# Redesigning a minibinder against an acyl-CoA thioesterase, edit by edit

The target is an acyl-CoA thioesterase from Oceanospirillales, possibly one domain of a longer protein: MNATQHSEYSLTLTQAIQWGEMDSFNHVNNTVYFKYFENARIAYFDKTGINQLMQLKKVGPILGSTECKFLAPLTYPDTIDICTRITAIKSKRFTMQYMVYSQQLEKAVAIGSGEIIYFDYLNSQTAEIPQEILENINHIESKRLAL
The starting minibinder has 82 residues: NDFESEEEFAEIFDEDGDDDIETLLNIWMQAFRISLQIIEEEYKKNGDSKEFFEFARKVLSKNKKRFPVLLAYIEEKKKENQ

Predicted starting complex, target first:
Amino acid sequence: MNATQHSEYSLTLTQAIQWGEMDSFNHVNNTVYFKYFENARIAYFDKTGINQLMQLKKVGPILGSTECKFLAPLTYPDTIDICTRITAIKSKRFTMQYMVYSQQLEKAVAIGSGEIIYFDYLNSQTAEIPQEILENINHIESKRLAL
Amino acid sequence: NDFESEEEFAEIFDEDGDDDIETLLNIWMQAFRISLQIIEEEYKKNGDSKEFFEFARKVLSKNKKRFPVLLAYIEEKKKENQ
Repeated sequence: MNATQHSEYSLTLTQAIQWGEMDSFNHVNNTVYFKYFENARIAYFDKTGINQLMQLKKVGPILGSTECKFLAPLTYPDTIDICTRITAIKSKRFTMQYMVYSQQLEKAVAIGSGEIIYFDYLNSQTAEIPQEILENINHIESKRLAL
Repeated sequence: NDFESEEEFAEIFDEDGDDDIETLLNIWMQAFRISLQIIEEEYKKNGDSKEFFEFARKVLSKNKKRFPVLLAYIEEKKKENQ
């Protein structure tokens, strides 16, 4: 279940929205929210070593599915907090959950999720999440749960 | 059927997942595209070299092995829906 409060998430990425992200109805286009999710996912992965291990060994994540629930429109100018956490960790996959918070509106404007599956791109097969990565993920998530 | 075929089947399918066939095909399409990108990156590094062609052959050979196993999976799901 996605939450709409910052304390429910383990990493926050803050960024300004861009004028060019708006459509002709003067709101950020719905497809752009998946890019916001991707930005926060990459930032999370950087903290775990996932991106480095992918570069070195070509074993890393693939996005199996993603969804977004749109709660309120975004309009330029605004600054958003893109919050993320990892849940439901299994041997070869985990769930990421997201919340986009508008600083101008002072509320969540979207929540979402994605399934991340670990894959060995050299051998064309699913892979178990490396233990080092699991330890790093658990470290990040344990800080959230300790509050 | 030999022991190796059963291990290859298990390696393709993520026992932790409950993905429908559309999702599985999409995942494998994305994975194949990324594998080709990795081969392209190796070409930029090594060019027309013995190292490049051996690397590309190994990666493509692993991808090739997935098609019979994926076909077997699809045939099994077809039987379940009959």

Enzymes of this family split acyl-CoA into a free fatty acid and coenzyme A. Every structure here is a prediction, and every verdict on binding was inferred from those predictions; nothing was measured in a lab.

The site on the target has three kinds of surface. Ile62, Leu63, Gly64, Ile117 and Phe119 lie on strands and form a mostly greasy floor, with Met54 on a nearby helix. Lys90, Ser91, Lys92 and Arg93 make a positively charged edge. Tyr121 to Thr126 run from a loop into a strand, offering a mix of greasy, polar and backbone groups.

In the starting model, the binder's helix 2 lay over the greasy floor, with Ile27, Trp28, Ala31, Ile34 and Ile38 facing the target. The acidic loop before it, with Asp14, Asp16 and Asp19, met the charged edge. Helix 3 reached Leu122 to Gln125 through Phe55, Lys62, Asn63 and Arg66.

Edits were tried one candidate at a time, each on the best design so far, called the parent below.

## 1. E15P

This edit put a proline in the binder's acidic loop, between Asp14 and Asp16. The candidate ranked higher than the starting design and became the parent. Neither Glu15 nor Pro15 had a steady contact with the target. The change showed up nearby, where the binder's Ile12 gained a backbone-to-backbone hydrogen bond with the target's Thr126. Proline restricts the backbone, so it may have helped hold the loop in a suitable shape, though that is an inference.

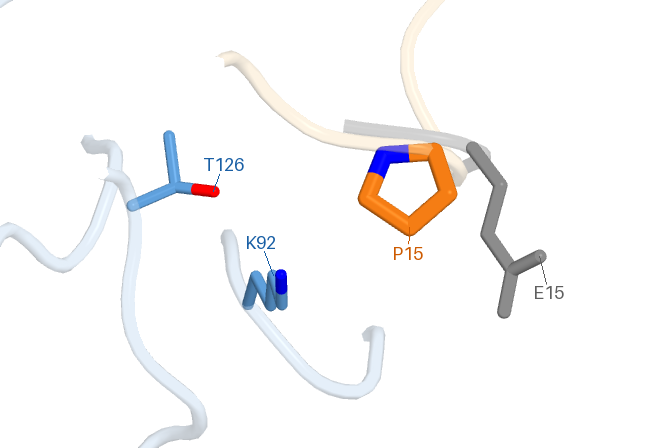
Close-up of E15P, with the old side chain in gray, the new one in orange and the target's Lys92 and Thr126 in blue. Dashes in these pictures mark polar contacts in a single prediction; a bond that most other predictions lack is treated as absent in the text.

## 2. R66N

Arg66 sits on helix 3 of the binder, and here it was shortened to asparagine. The model ranked the candidate about level with the parent, which stayed in place. The arginine side chain had hydrogen-bonded to the backbone of the target's Asn123 and Ser124, and also to Gln125. Asn66 kept only the bond to the Ser124 backbone. Perhaps that one retained bond, made by a side chain that is still polar, was enough to hold the ranking.

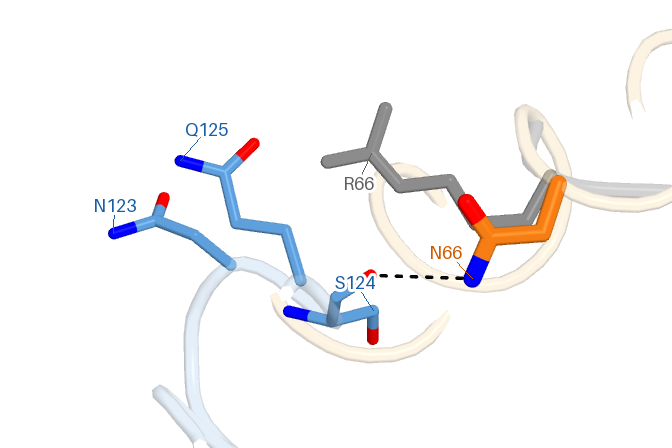
Close-up of R66N, with the target's Asn123, Ser124 and Gln125.

## 3. A31L/I34Y

Two residues on the target-facing side of helix 2 were enlarged together. By the model, this candidate was far less likely to bind, and the parent was kept. Ala31 had rested against the target's Phe119 and Tyr121, and Ile34 against Tyr121. With both edits in, the binder could no longer be placed with confidence, so there are no new contacts to read. A likely reason is that the added bulk did not fit a closely packed surface, but the pair was never separated, so neither edit can be blamed alone.

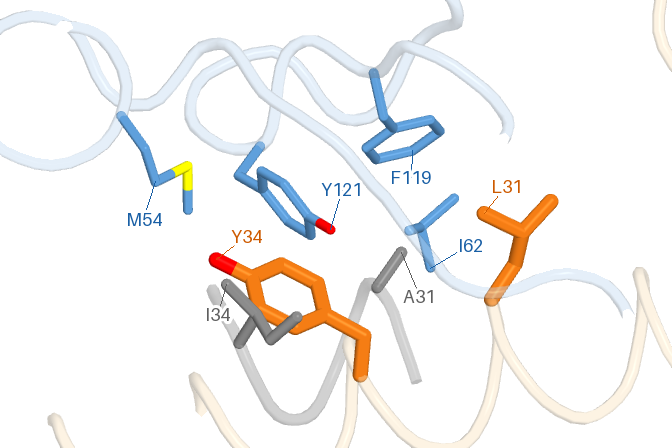
Close-up of A31L/I34Y, with the target's Met54, Ile62, Phe119 and Tyr121.

## 4. D16Y

Asp16, in the binder's acidic loop, was replaced by tyrosine. The candidate ranked far lower, and the parent did not change. In the parent, Asp16 had only glancing contact with the target's Lys90 and Ser91, yet the tyrosine version gave no trustworthy placement at all. Tyrosine is bulky and lacks aspartate's negative charge, which probably suits a lysine-rich edge poorly.

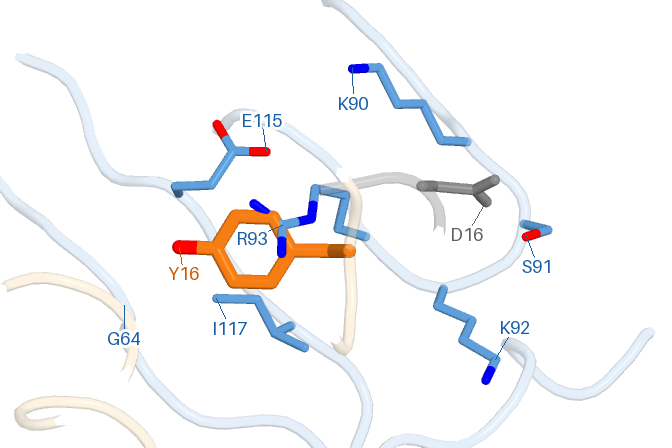
Close-up of D16Y, the variant laid onto the earlier design's pose, with the target's Gly64, Lys90, Ser91, Lys92, Arg93, Glu115 and Ile117.

## 5. K62R

Here one positively charged residue on helix 3 was swapped for another. It ranked lower than the parent, so Lys62 stayed. Both the old lysine and the new arginine lay against the target's Asn123, and no other contact was seen to change. The contacts therefore do not explain the drop.

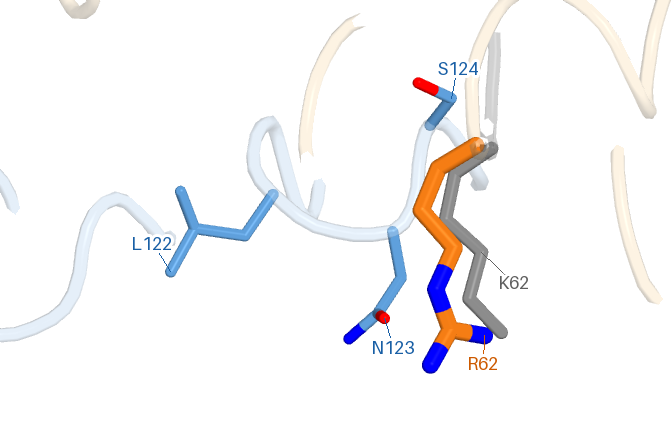
Close-up of K62R, with the target's Leu122, Asn123 and Ser124.

## 6. I12E

Ile12, at the end of the binder's short first helix, became glutamate. The result was a much lower rank, and the edit was dropped. Ile12 had sat against the target's Gln125 and shared backbone hydrogen bonds with Thr126. Glu12 still touched both residues and even formed a salt bridge with Lys92, but the binder's Asp14 lost its own salt bridge with Arg93. One reading is that the new acid disturbed a charge arrangement that was already working, so its extra contacts brought no net benefit.

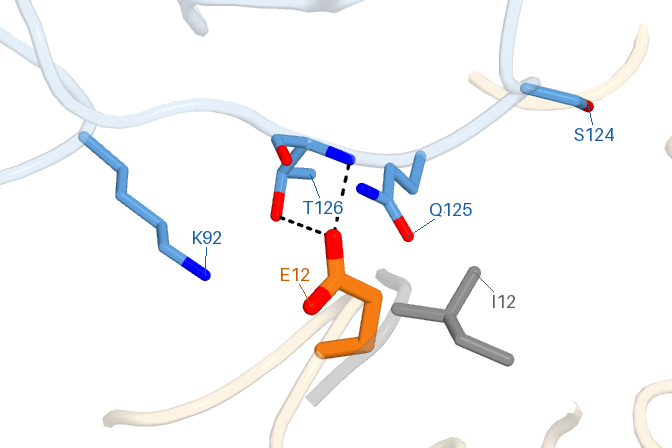
Close-up of I12E, with the target's Lys92, Ser124, Gln125 and Thr126.

## 7. I12L/N63I

This candidate returned to position 12 with leucine, and also changed Asn63 on helix 3 to isoleucine. It ranked higher and became the new parent, carrying both edits along with E15P. The direct contacts actually thinned: Leu12 only grazed Ser124 and Thr126, and Ile63 only brushed Ser124, where Asn63 had made a hydrogen bond. The binder's Glu41 also lost its salt bridge with the target's Lys58. In return, the backbone of Ala10 hydrogen-bonded to Lys92, Glu11 settled against Gln125, and Asp16 against Lys90. The gain may come from this resettling of the first helix and loop, but the two edits came together and cannot be credited separately.

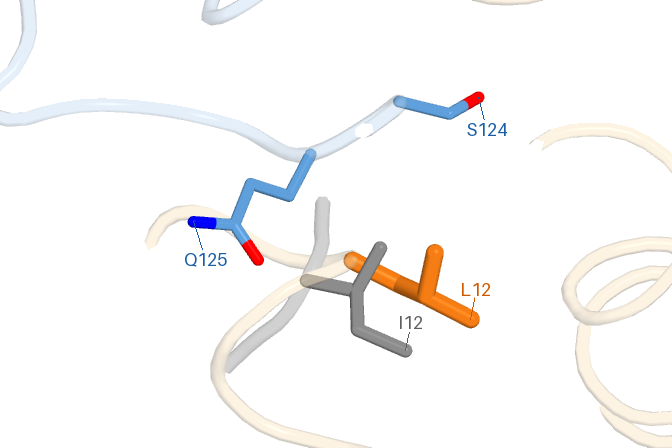
Close-up of I12L, with the target's Ser124 and Gln125.

## 8. N1S

The first residue of the binder, in a loose end, was changed from asparagine to serine. The candidate ranked about the same, and the parent stood. Neither residue had a steady contact with the target, and both are small and polar, so a flat result is unsurprising.

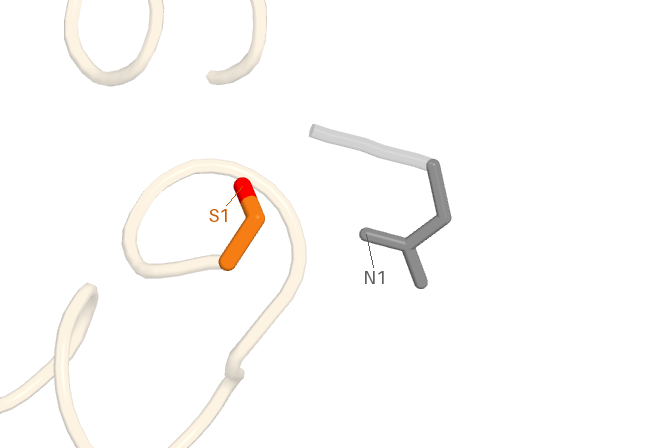
Close-up of N1S, the old binder laid onto the new pose, with no target residue close enough to be drawn.

## 9. F53R

Phe53 lies on helix 3, two residues before the target-facing Phe55, and it was replaced by arginine. The model judged this candidate more likely to bind, and it took over as the parent. Neither the phenylalanine nor the arginine held a steady contact with the target, and no contact elsewhere was seen to shift. The interface offers no explanation for the improvement.

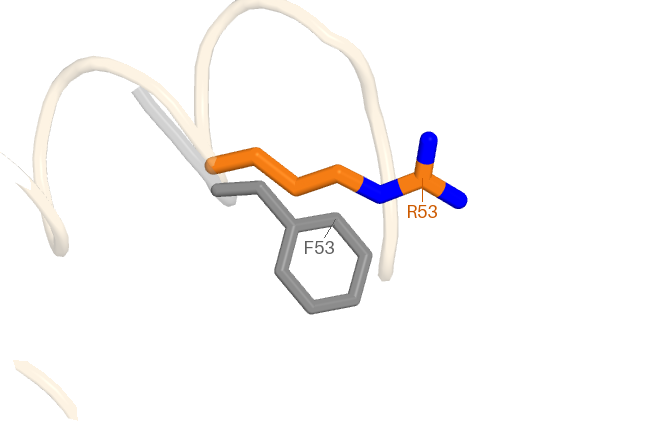
Close-up of F53R, with no target residue close enough to be drawn.

## 10. E11Q/W28N

One edit removed a charge from the first helix, and the other replaced the large aromatic residue of helix 2 with a small polar one. Together they ranked lower, and neither was kept. Trp28 had lain against the target's Phe119, Ser124 and Gln125, while Asn28 only grazed Phe119. Gln11 kept a backbone hydrogen bond to Thr126 and gained one to Lys92, but lost Glu11's packing against Gln125. Leu12 picked up contacts with Gln125 and Thr126, while Asp14 and Asp16 each lost one on the charged edge. The missing aromatic surface is a plausible cause, though the pairing leaves that open.

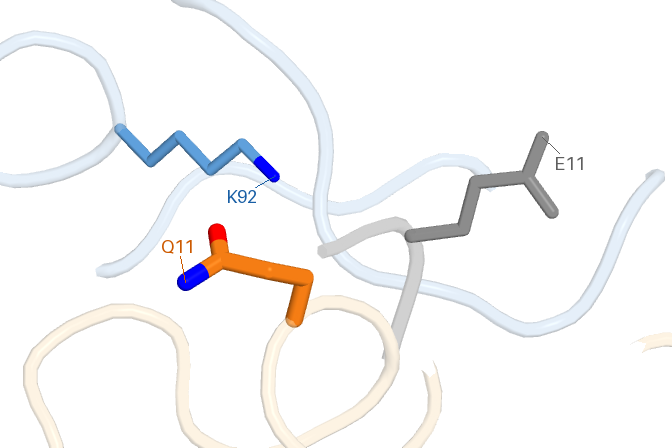
Close-up of E11Q, the old binder laid onto the new pose, with the target's Lys92.

## 11. D14G/T23Y

This pair stripped the side chain from Asp14 in the acidic loop and put a tyrosine at position 23 on helix 2. The candidate was less likely to bind, by the model, and the parent was retained. Asp14 had rested on the target's Lys92 and paired with Arg93; Gly14 did neither. Tyr23 did sit more firmly on Gly64 than Thr23 had, and Leu12 reached Ile117, but Ala10 and Glu11 lost contacts with Lys92, Gln125 and Thr126. Losing a negative charge opposite two positive residues may have outweighed the new packing, although the edits were not tested apart.

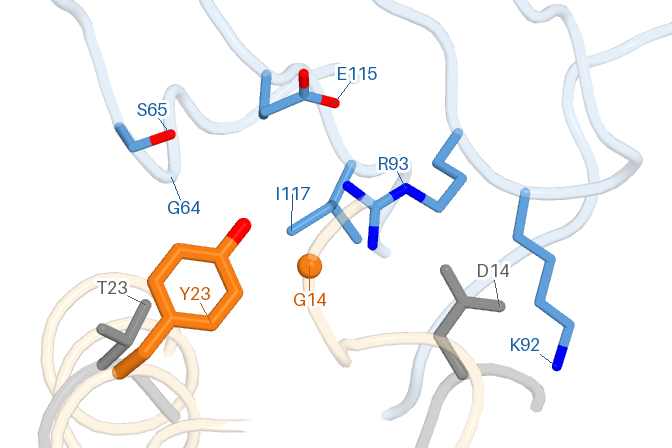
Close-up of D14G/T23Y, with the target's Gly64, Ser65, Lys92, Arg93, Glu115 and Ile117.

## 12. R66G

Position 66 on helix 3 came up again, this time losing its side chain altogether. The candidate ranked lower, and Arg66 remained. In the parent, the arginine lay against Ser124, bonded to that residue's backbone, and also reached Gln125. Gly66 had no steady contact, and the binder's Glu11, Asp16 and Trp28 each lost some packing as well. Unlike asparagine in the second candidate, glycine has no side chain to bond with Ser124, which may account for the difference.

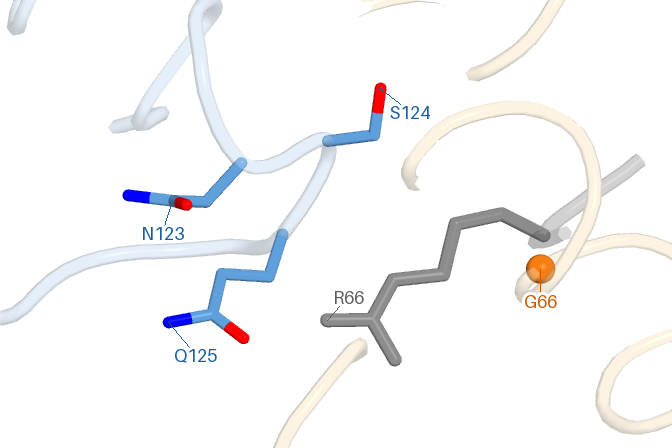
Close-up of R66G, with the target's Asn123, Ser124 and Gln125.

## 13. D19Y

Asp19, the last of the loop acids that touch the target, was changed to tyrosine. This ranked lower than the parent and was not carried forward. Asp19 had formed a salt bridge with the target's Arg93, whereas Tyr19 lay against Ile117. Backbone hydrogen bonds from Ala10 to Lys92 and from Asp16 to Lys90 disappeared too, as did Ile34's packing on Ile62. The greasy contact probably did not make up for the lost charge pair.

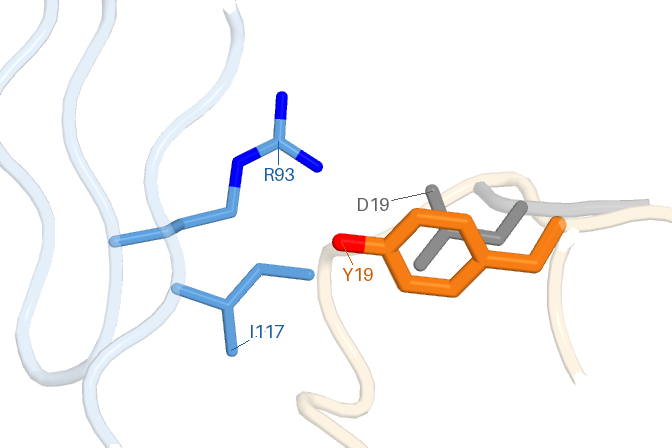
Close-up of D19Y, with the target's Arg93 and Ile117.

## 14. R66S

Serine was the next replacement for Arg66. By the model it was far less likely to bind, and the parent held. Ser66 made no steady contact with the target, and the same packing by Glu11, Asp16 and Trp28 was lost as with glycine, while Leu12 gained a contact with Gln125. Serine is polar but short, so it may simply not reach Ser124. Why it fell further than glycine is not clear from the contacts.

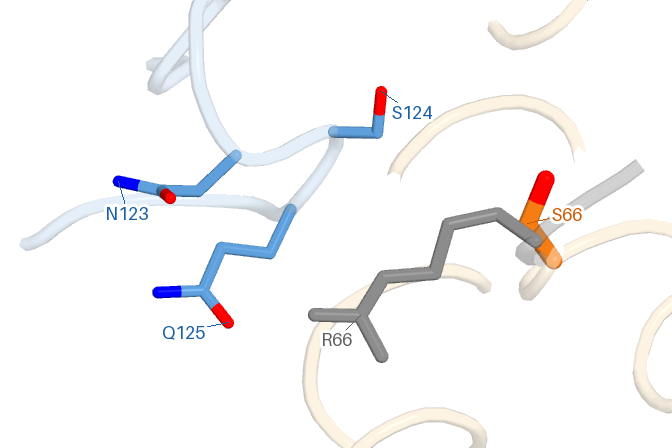
Close-up of R66S, with the target's Asn123, Ser124 and Gln125.

## 15. F13L/I38L

Two greasy residues were swapped for leucine, one in the loop after the first helix and one on helix 2. The pair ranked far lower, and the parent was unchanged. Leu38 kept Ile38's contacts with the target's Lys58 and Tyr121 and added Met54. Leu13, like Phe13, made only light contact, and Leu12 took up bonds with Thr126 that Glu11 gave up. Ala10 also lost its bond to Lys92. These shifts are mixed, and do not account for so large a drop.

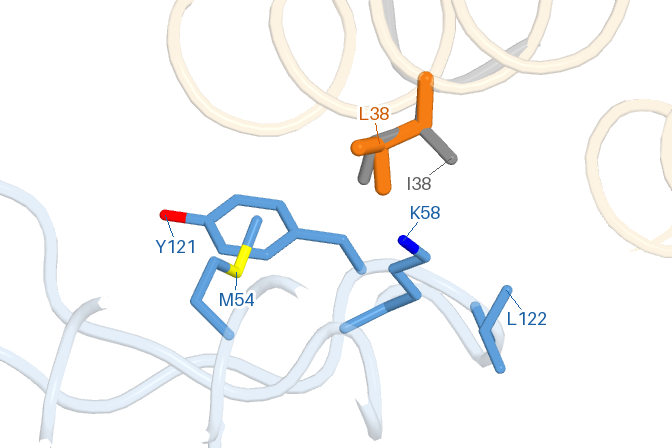
Close-up of I38L, with the target's Met54, Lys58, Tyr121 and Leu122.

## 16. D19N

Asparagine is close to aspartate in size but carries no charge, which makes this a cleaner test of position 19. The candidate ranked lower, and Asp19 stayed. Asn19 had no steady contact with the target, so the salt bridge with Arg93 was gone, along with the same two backbone hydrogen bonds from Ala10 and Asp16 that tyrosine had cost. Both replacements point to the negative charge as the likely feature that matters.

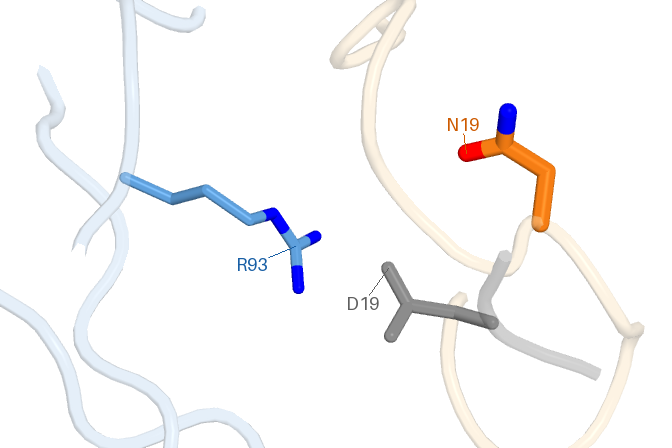
Close-up of D19N, with the target's Arg93.

## The best design

The best design was the parent set by the ninth candidate, carrying E15P, I12L/N63I and F53R. It ranked far higher than the starting design, and its interface was predicted with confidence.

The final sequence: NDFESEEEFAELFDPDGDDDIETLLNIWMQAFRISLQIIEEEYKKNGDSKEFREFARKVLSKIKKRFPVLLAYIEEKKKENQ

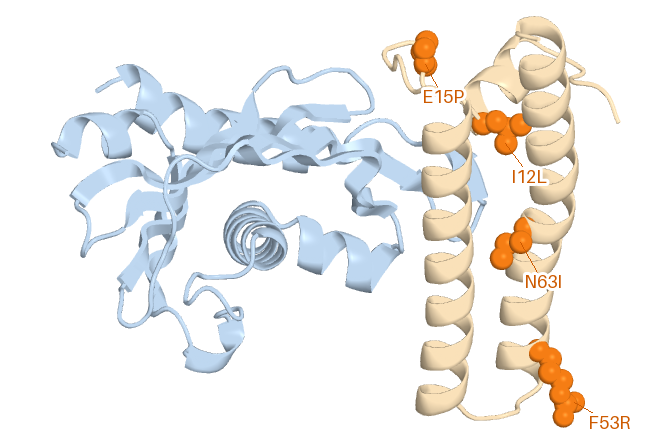
The whole final complex, with the target in pale blue, the binder in pale orange and the side chains that differ from the start as orange spheres.

## What this target wants from a binder

The predictions favor acids facing the target's Lys90 to Arg93 edge. Asp19 has the clearest support, since both uncharged replacements ranked lower. Asp16 did not tolerate tyrosine, and Asp14 probably matters too, although its only edit came with another.

Over the greasy floor, they favor a helix with Ile27, Trp28, Ala31, Ile34 and Ile38 facing the target. A large aromatic at 28 and a small residue at 31 look sensible, but both were tested only in pairs. Extra bulk at 31 and 34 together is best avoided, and even the mild swap at 38, made alongside one at 13, did not pay.

Near Ser124, position 66 needs a polar side chain long enough to bond with the backbone: arginine and asparagine held their rank, while glycine and serine did not. Lys62 was better left alone, for reasons the contacts do not show. At position 12, glutamate was strongly disfavored, while leucine was accepted alongside N63I.

Finally, residues that never touch the target can still matter. E15P and F53R both raised the ranking without a steady contact of their own, so the predictions favor exploring such positions as well as the interface itself.